# Side-chain changes in an antibody Fv against a DivIVA domain-containing protein

The target was a DivIVA domain-containing protein from Kineosporia: MAKKLFPVVLRGYDTDQIDELFTRIDEVLANGDADARAAVREELKSTVFTFAARGYPPTDVAMAVDQRLSALS

The starting Fv, numbered sequentially along each chain, was: VH: QVQLVQSGAEVKKPGASVKVSCKASGYTFTDRAHHWVRQAPGQGLEWMGRILPRSGGTKYAPRLQDRVTMTRDTSTSTVYMELSSLRSEDTAVYYCARPAAYFGIGYWGQGTTVTVSS VL: DVVMTQSPLSLPVTLGQPASISCKSSQSLLFDGQSIGLHWFQQRPGQSPRRLIYKVSNRDSGVPDRFSGSGSGTDFTLKISRVEAEDVGVYYCMQNFKYPYTFGQGTRLEIK

Predicted complex (target, then binder):
Amino acid sequence: MAKKLFPVVLRGYDTDQIDELFTRIDEVLANGDADARAAVREELKSTVFTFAARGYPPTDVAMAVDQRLSALS
Amino acid sequence: QVQLVQSGAEVKKPGASVKVSCKASGYTFTDRAHHWVRQAPGQGLEWMGRILPRSGGTKYAPRLQDRVTMTRDTSTSTVYMELSSLRSEDTAVYYCARPAAYFGIGYWGQGTTVTVSS
Amino acid sequence: DVVMTQSPLSLPVTLGQPASISCKSSQSLLFDGQSIGLHWFQQRPGQSPRRLIYKVSNRDSGVPDRFSGSGSGTDFTLKISRVEAEDVGVYYCMQNFKYPYTFGQGTRLEIK
Repeated sequence: MAKKLFPVVLRGYDTDQIDELFTRIDEVLANGDADARAAVREELKSTVFTFAARGYPPTDVAMAVDQRLSALS
Repeated sequence: QVQLVQSGAEVKKPGASVKVSCKASGYTFTDRAHHWVRQAPGQGLEWMGRILPRSGGTKYAPRLQDRVTMTRDTSTSTVYMELSSLRSEDTAVYYCARPAAYFGIGYWGQGTTVTVSS
Repeated sequence: DVVMTQSPLSLPVTLGQPASISCKSSQSLLFDGQSIGLHWFQQRPGQSPRRLIYKVSNRDSGVPDRFSGSGSGTDFTLKISRVEAEDVGVYYCMQNFKYPYTFGQGTRLEIK
């Protein structure tokens, strides 16, 4: 079972949505050029995460988004 | 150019299944979720579900969950929607769509008409 | 499910006049003092839908500035400041705040 970024709680953000986006952003942070970094920064700023019956706590996600936006700037 | 090109129209009988394809081009296929939305004649839009192309992870509308399956083939940049146990109320235009850079369902395929009749 | 209710369902407008479309959600889309999971789409006759406004008030690329969106919580509005012939079609609001994503019933805009 793949390790989750945060504890999974009732009524949290869709874990699959977040895991896939964050994986892509982290790849760009490691290996991406300036254009790729700008593109994912805009996507991350514009993304609306969807609540699911079980998911990541919104506060943990907000902190992780802020960390990534900082690293992409 | 971002393009989503869907398979052709289908005519089916009640109880059959239909599988609609949507071939993506003009972007990195695995970078975007893909959604399916349908529109019955003269009706509004109904979201059916989405698939994440890297993992294959799906979310389905609860109304359709027991009958819909979404899959993808990363080697052909194609997503599929299969709807089983067809009923006449499944007659609709089926659209695939993906988010634009500013989230939401921004790029849409041309639609695939599925007609279910005896 | 979050039910999205549009009004009016039919909107005849004289060319050059303003138009306003209301969208109300059955549940608040407010989170942490903001509503962002509300979007607007246009479907011209015979075409696939296209996105007009995302996150309540942001115009998509290539959308004329005569389109604007506003609202919060449960009440949202799409405005067209001066209707043009090319604006004929059906307008839908959609929420992606929680699954399943849901659309309003649509507002058919016509030139009278």

All structures were predicted, and every outcome was computed from those modelled interfaces rather than measured.

## Heavy-chain Y to D at position 102

The first round changed Y to D at heavy-chain position 102, and the variant scored far below the starting design. This CDR-H3 tyrosine had rested against target S46; with aspartate, the Fv could not be placed reliably. Trading a large ring for a short, charged group apparently did not suit the loop as it stood.

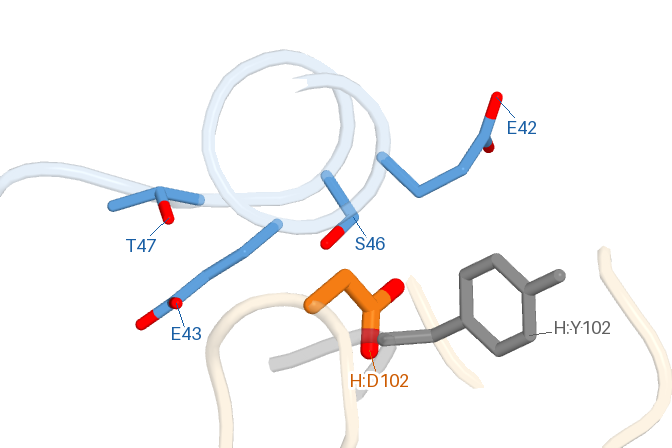
Heavy-chain Y (gray) to D (orange) at position 102, overlaid on the earlier pose, with target E42, E43, S46 and T47 in blue. Only one of the repeated predictions is pictured each time, with dashes for its possible hydrogen bonds; only those that persist from model to model count as bonds in the text.

## Heavy-chain L to N at position 52

Changing L to N at heavy-chain position 52 left the ranking about level, and leucine stayed. In CDR-H2, leucine had touched target D16 and E20, whereas asparagine reached only E20. Heavy-chain R54 and S55 lost contacts with E20, perhaps offset by a new hydrogen bond from light-chain Y101 to target Q17.

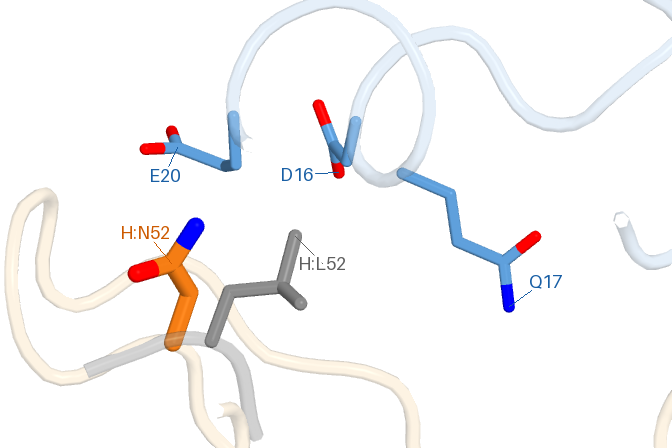
Heavy-chain L to N at position 52, beside target D16, Q17 and E20.

## Light-chain F to W at position 97

The change from F to W at light-chain position 97 was expected to reduce affinity sharply. The CDR-L3 phenylalanine had lain against target F51, and their backbones had shared a hydrogen bond. Tryptophan gave no dependable complex, possibly because its larger ring could not fit without disturbing that pairing.

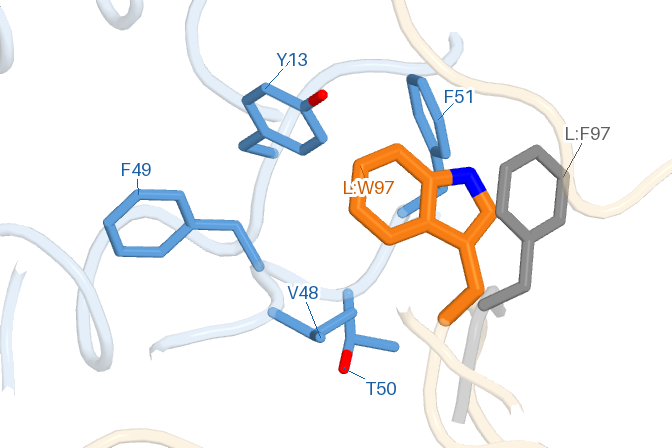
Light-chain F to W at position 97, overlaid on the earlier pose near target F49, T50 and F51.

## Light-chain F to M at position 31

With F changed to M at light-chain position 31, the design scored about the same and was not retained. The CDR-L1 phenylalanine had contacted target F51 and P58; methionine met F51 and Y13. Light-chain K98 also replaced F97 in packing against F51. A flexible hydrophobic side chain seemed an adequate substitute for the ring.

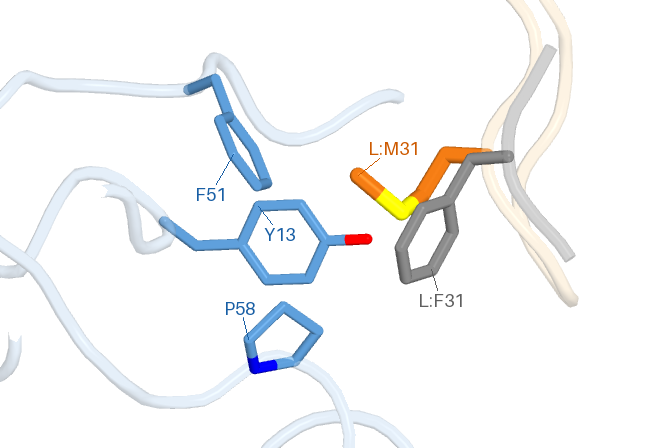
Light-chain F to M at position 31, with target Y13, F51 and P58.

## Light-chain K to D at position 55

A change from K to D at light-chain position 55 made the Fv much less likely to bind, by the model. This CDR-L2 lysine had hydrogen-bonded to the backbone of target K45 and S46 and leaned on S46 and V48. Aspartate is shorter and cannot donate to backbone carbonyls, which may explain why its complex was poorly defined.

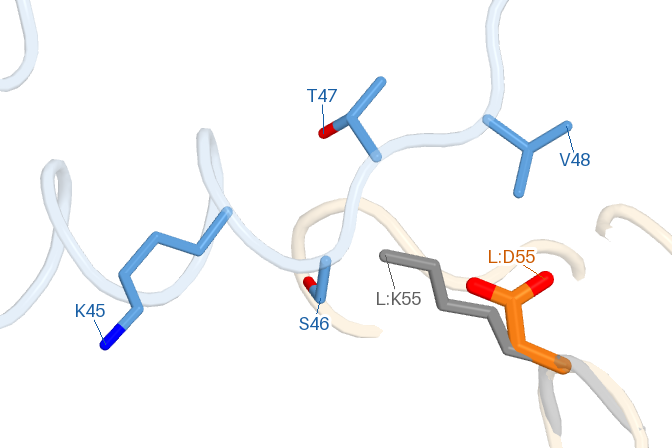
Light-chain K to D at position 55, superimposed on the earlier pose beside target K45 through V48.

## Light-chain Y to H at position 99

The variant with Y changed to H at light-chain position 99 ranked worse than the running best, still the starting design. The CDR-L3 tyrosine had hydrogen-bonded to target D14, packed against D14 and T50, and paired backbones with F51. Histidine left the placement uncertain; its smaller ring may have fallen short of D14.

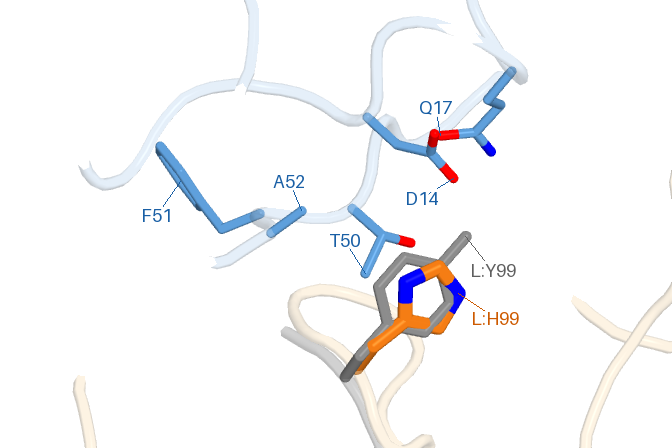
Light-chain Y to H at position 99, overlaid on the earlier pose with target D14, T50 and F51.

## Heavy-chain S to K at position 55

Changing S to K at heavy-chain position 55 was expected to enhance affinity greatly, and this variant became the running best. The CDR-H2 residue kept its backbone hydrogen bond to target E20 but lost the side-chain one. Heavy-chain A101 now touched target E43, heavy-chain Y102 moved from S46 to L21 and R24, and light-chain K55 lost its bond to S46. Positive charge plausibly suited the acidic surface around E20, although the new lysine formed no salt bridge and the contacts did not fully explain the gain.

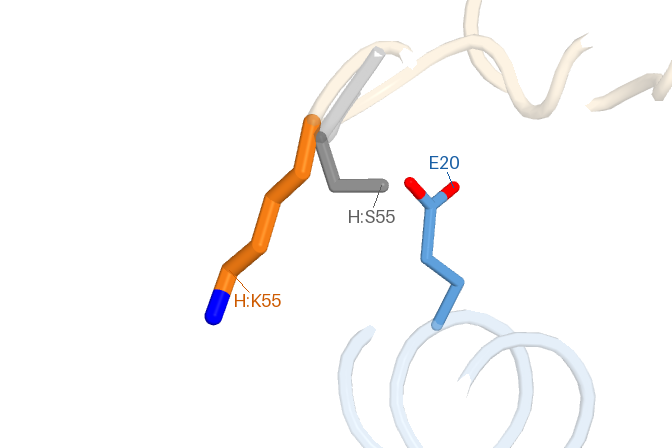
Heavy-chain S to K at position 55, next to target E20.

## Heavy-chain L to K at position 52 and light-chain Y to N at position 101

Together, L to K at heavy-chain position 52 and Y to N at light-chain position 101 scored far below the running best. The leucine had covered target D16 and E20, while the tyrosine had both touched and hydrogen-bonded to target T50. No reliable arrangement emerged, and either change, or both, could have been responsible.

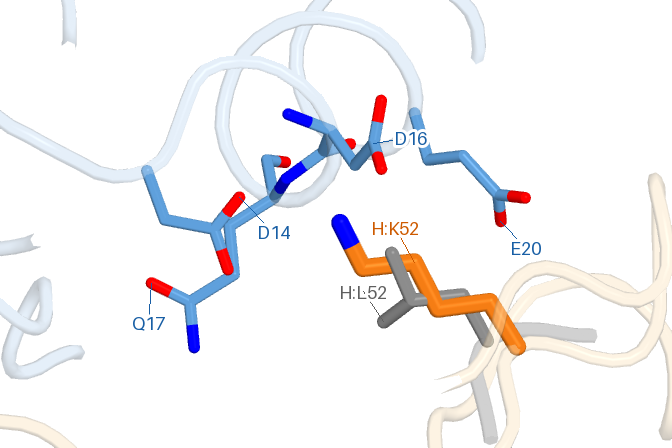
Heavy-chain L to K at position 52, placed on the earlier pose near target D14, D16, Q17 and E20.

## Heavy-chain R to S at position 54

The change from R to S at heavy-chain position 54 ranked worse and was dropped. Serine preserved the backbone hydrogen bond and packing with target E20, but gave up arginine's contact with R24 and its salt bridge to E27. This suggested that a long, positive side chain was useful along this largely acidic stretch.

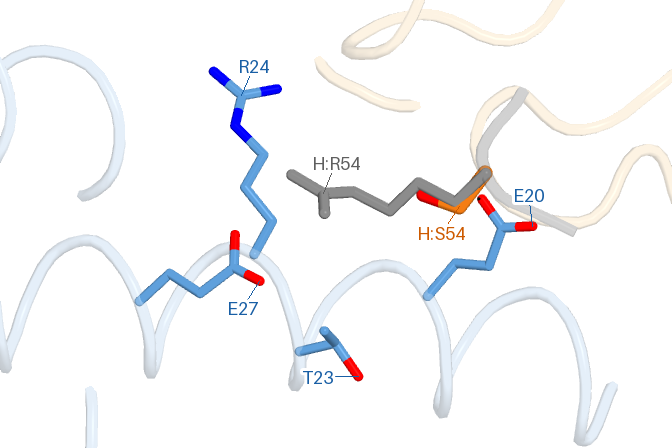
Heavy-chain R to S at position 54, with target E20, T23, R24 and E27.

## Heavy-chain L to F at position 52

With L changed to F at heavy-chain position 52, the design scored far above the running best and replaced it. Phenylalanine kept leucine's contacts with target D16 and E20 and added Q17. Heavy-chain R50 gained packing and a salt bridge with D16, and heavy-chain R54 switched its salt bridge from E27 to E20, although R54 and neighbouring K55 lost their backbone bonds to E20. The broader ring probably covered the helix better and helped align the flanking arginines.

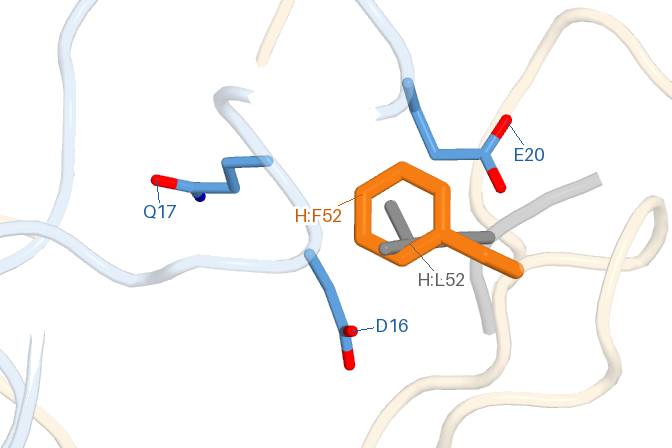
Heavy-chain L to F at position 52, against target D16, Q17 and E20.

## Light-chain F to Y at position 31

Changing F to Y at light-chain position 31 had little effect on predicted affinity, so phenylalanine remained. Both rings contacted target F51 and P58, and the added hydroxyl found no hydrogen-bond partner on the target. Elsewhere, heavy-chain R50 stopped packing against target D16 without evident cost.

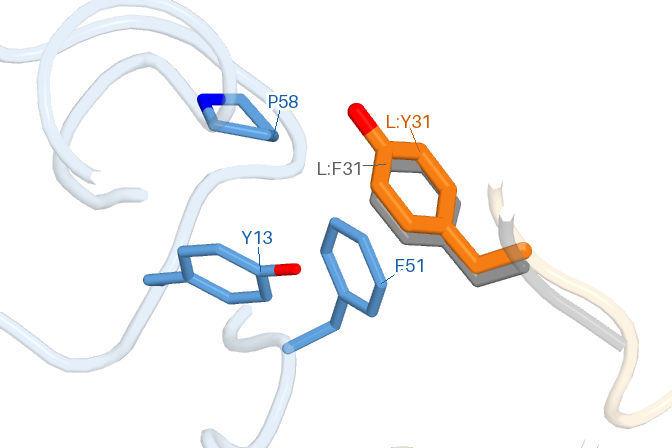
Light-chain F to Y at position 31, near target Y13, F51 and P58.

## Heavy-chain F to Y at position 52

A change from F to Y at heavy-chain position 52 ranked alongside the running best and was not adopted. Tyrosine covered target D16, Q17 and E20 just as phenylalanine had, though light-chain Y101 lost its hydrogen bond to target T50. The shared aromatic ring appeared to be what mattered.

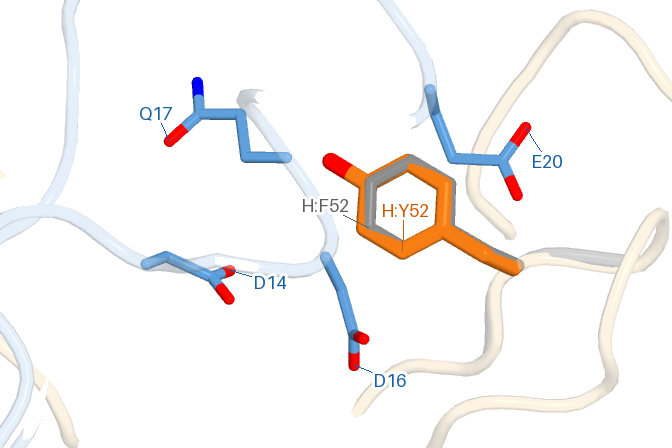
Heavy-chain F to Y at position 52, beside target D14, D16, Q17 and E20.

## Heavy-chain D to S at position 31 and light-chain Y to N at position 99

Combining D to S at heavy-chain position 31 with Y to N at light-chain position 99 was expected to reduce affinity severely. The CDR-H1 aspartate had engaged target R24 through packing and a backbone hydrogen bond, and the tyrosine had contacted target D14 and T50 through A52. The variant lacked a trustworthy pose, and this round could not separate the two effects.

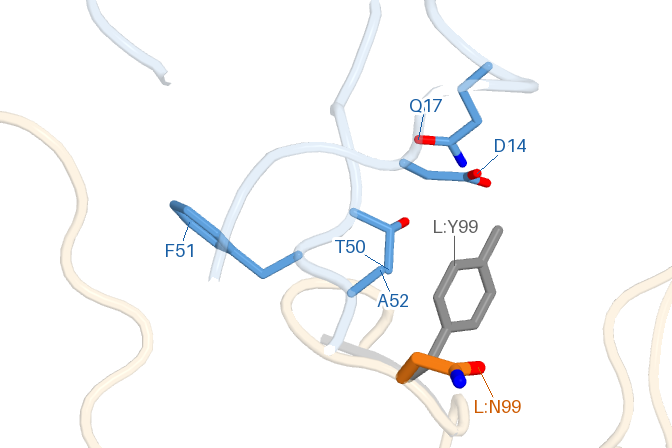
Light-chain Y to N at position 99, overlaid on the earlier pose with target D14, T50, F51 and A52.

## Light-chain Y to T at position 99

On its own, Y to T at light-chain position 99 ranked far worse than the running best. The complex could not be modelled with confidence, and threonine was presumably too short to span target D14, T50 and A52 as tyrosine had. Taken with the histidine result, this pointed to a need for tyrosine's long, hydroxyl-tipped ring.

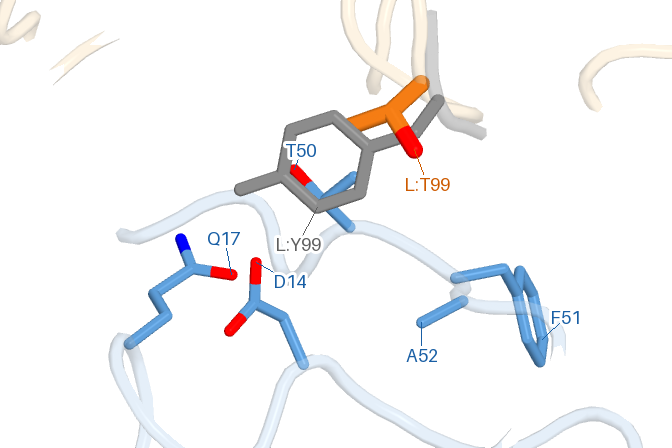
Light-chain Y to T at position 99, with target D14, Q17, T50, F51 and A52.

## Heavy-chain Y to F at position 102

The change from Y to F at heavy-chain position 102 scored about level and was not kept. In the running best, tyrosine lay against target E42 and E43; phenylalanine settled among L21, R24, V40, E43, L44 and T47. Heavy-chain F103 also gained target Q17, L21 and F49, while light-chain K55 lost its bond to the S46 backbone. Wider packing thus brought no predicted advantage, for reasons the contacts did not reveal.

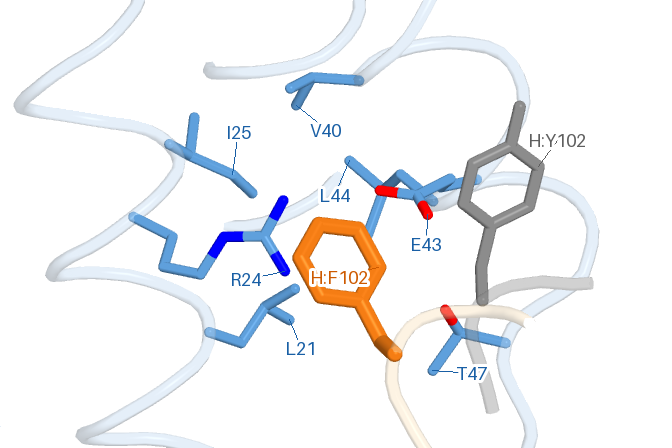
Heavy-chain Y to F at position 102, among target L21, R24, V40, E43, L44 and T47.

## Heavy-chain R to Q at position 32 and F to L at position 52

Changing R to Q at heavy-chain position 32 and F to L at position 52 made the Fv far less likely to bind, by the model. The CDR-H1 arginine had sat near the like-charged target R24, yet no convincing complex formed without it. Losing the ring over target D16, Q17 and E20 probably contributed, given leucine's earlier ranking, but glutamine's effect was not isolated.

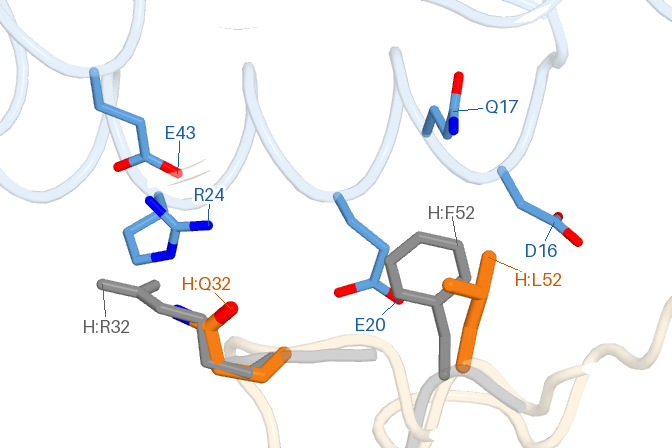
Heavy-chain R to Q at position 32 and F to L at position 52, overlaid on the earlier pose with target D16, Q17, E20, R24 and E43.

## Heavy-chain Y to D at position 102 and F to N at position 103

Paired heavy-chain changes, Y to D at position 102 and F to N at position 103, ranked better than the running best and were carried forward. Tyrosine had touched target E42 and E43, and phenylalanine S46 through V48. Now D102 rested on S46 and paired backbones with V48, N103 hydrogen-bonded to the V48 backbone, and heavy-chain A101 gained contact with E43.

The smaller residues may have let CDR-H3 approach the target's exposed backbone. Aspartate had fared badly in the first round, so its effect evidently depended on context, whether N103, the intervening CDR-H2 changes or both.

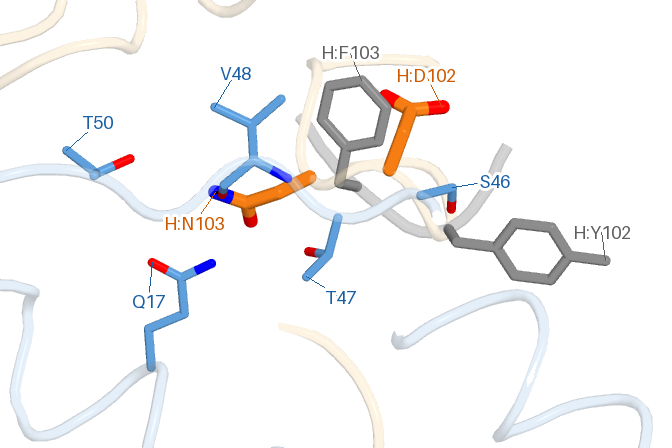
Heavy-chain Y to D at position 102 and F to N at position 103, with the old binder laid onto the new pose near target S46, T47 and V48.

## The resulting design and its interface

The best design overall carried heavy-chain F52, K55, D102 and N103 with an unchanged light chain. It ranked far better than the start, and its interface was predicted with confidence.

Its sequence was: VH: QVQLVQSGAEVKKPGASVKVSCKASGYTFTDRAHHWVRQAPGQGLEWMGRIFPRKGGTKYAPRLQDRVTMTRDTSTSTVYMELSSLRSEDTAVYYCARPAADNGIGYWGQGTTVTVSS VL: DVVMTQSPLSLPVTLGQPASISCKSSQSLLFDGQSIGLHWFQQRPGQSPRRLIYKVSNRDSGVPDRFSGSGSGTDFTLKISRVEAEDVGVYYCMQNFKYPYTFGQGTRLEIK

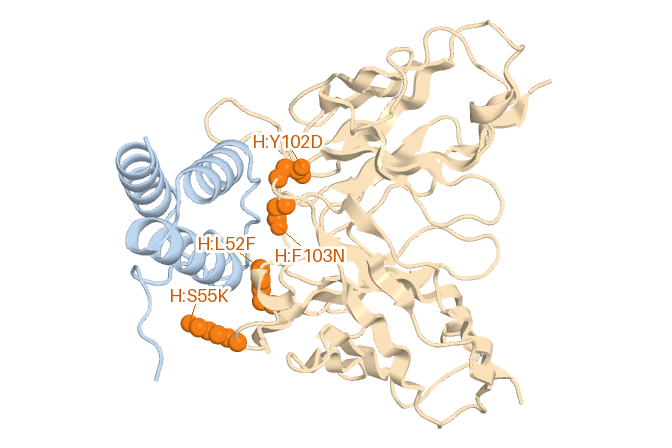
The whole final complex, with the target pale blue, the binder pale orange and side chains that differ from the start as orange spheres.

Along the target's acidic D14 to E20 stretch, the predictions favored an aromatic ring, F or Y, at heavy-chain position 52, flanked by positive side chains. Heavy-chain R50 and R54 supplied salt bridges, and lysine was preferred to serine at position 55 despite making no direct contact in the final model.

Along the target's S46 to A52 segment, they favored backbone hydrogen bonds supported by fitted packing. The light chain provided these through K55, F97, Y99 and Y101, with F, M or Y all acceptable at position 31. In the heavy chain, small polar residues at positions 102 and 103 were favored when introduced together alongside the revised CDR-H2.

The predictions argued against an acid at light-chain position 55, a bulkier ring at 97 and smaller residues at 99. In the heavy chain, they disfavored serine at position 54 and, at least in the starting design, a lone aspartate at position 102.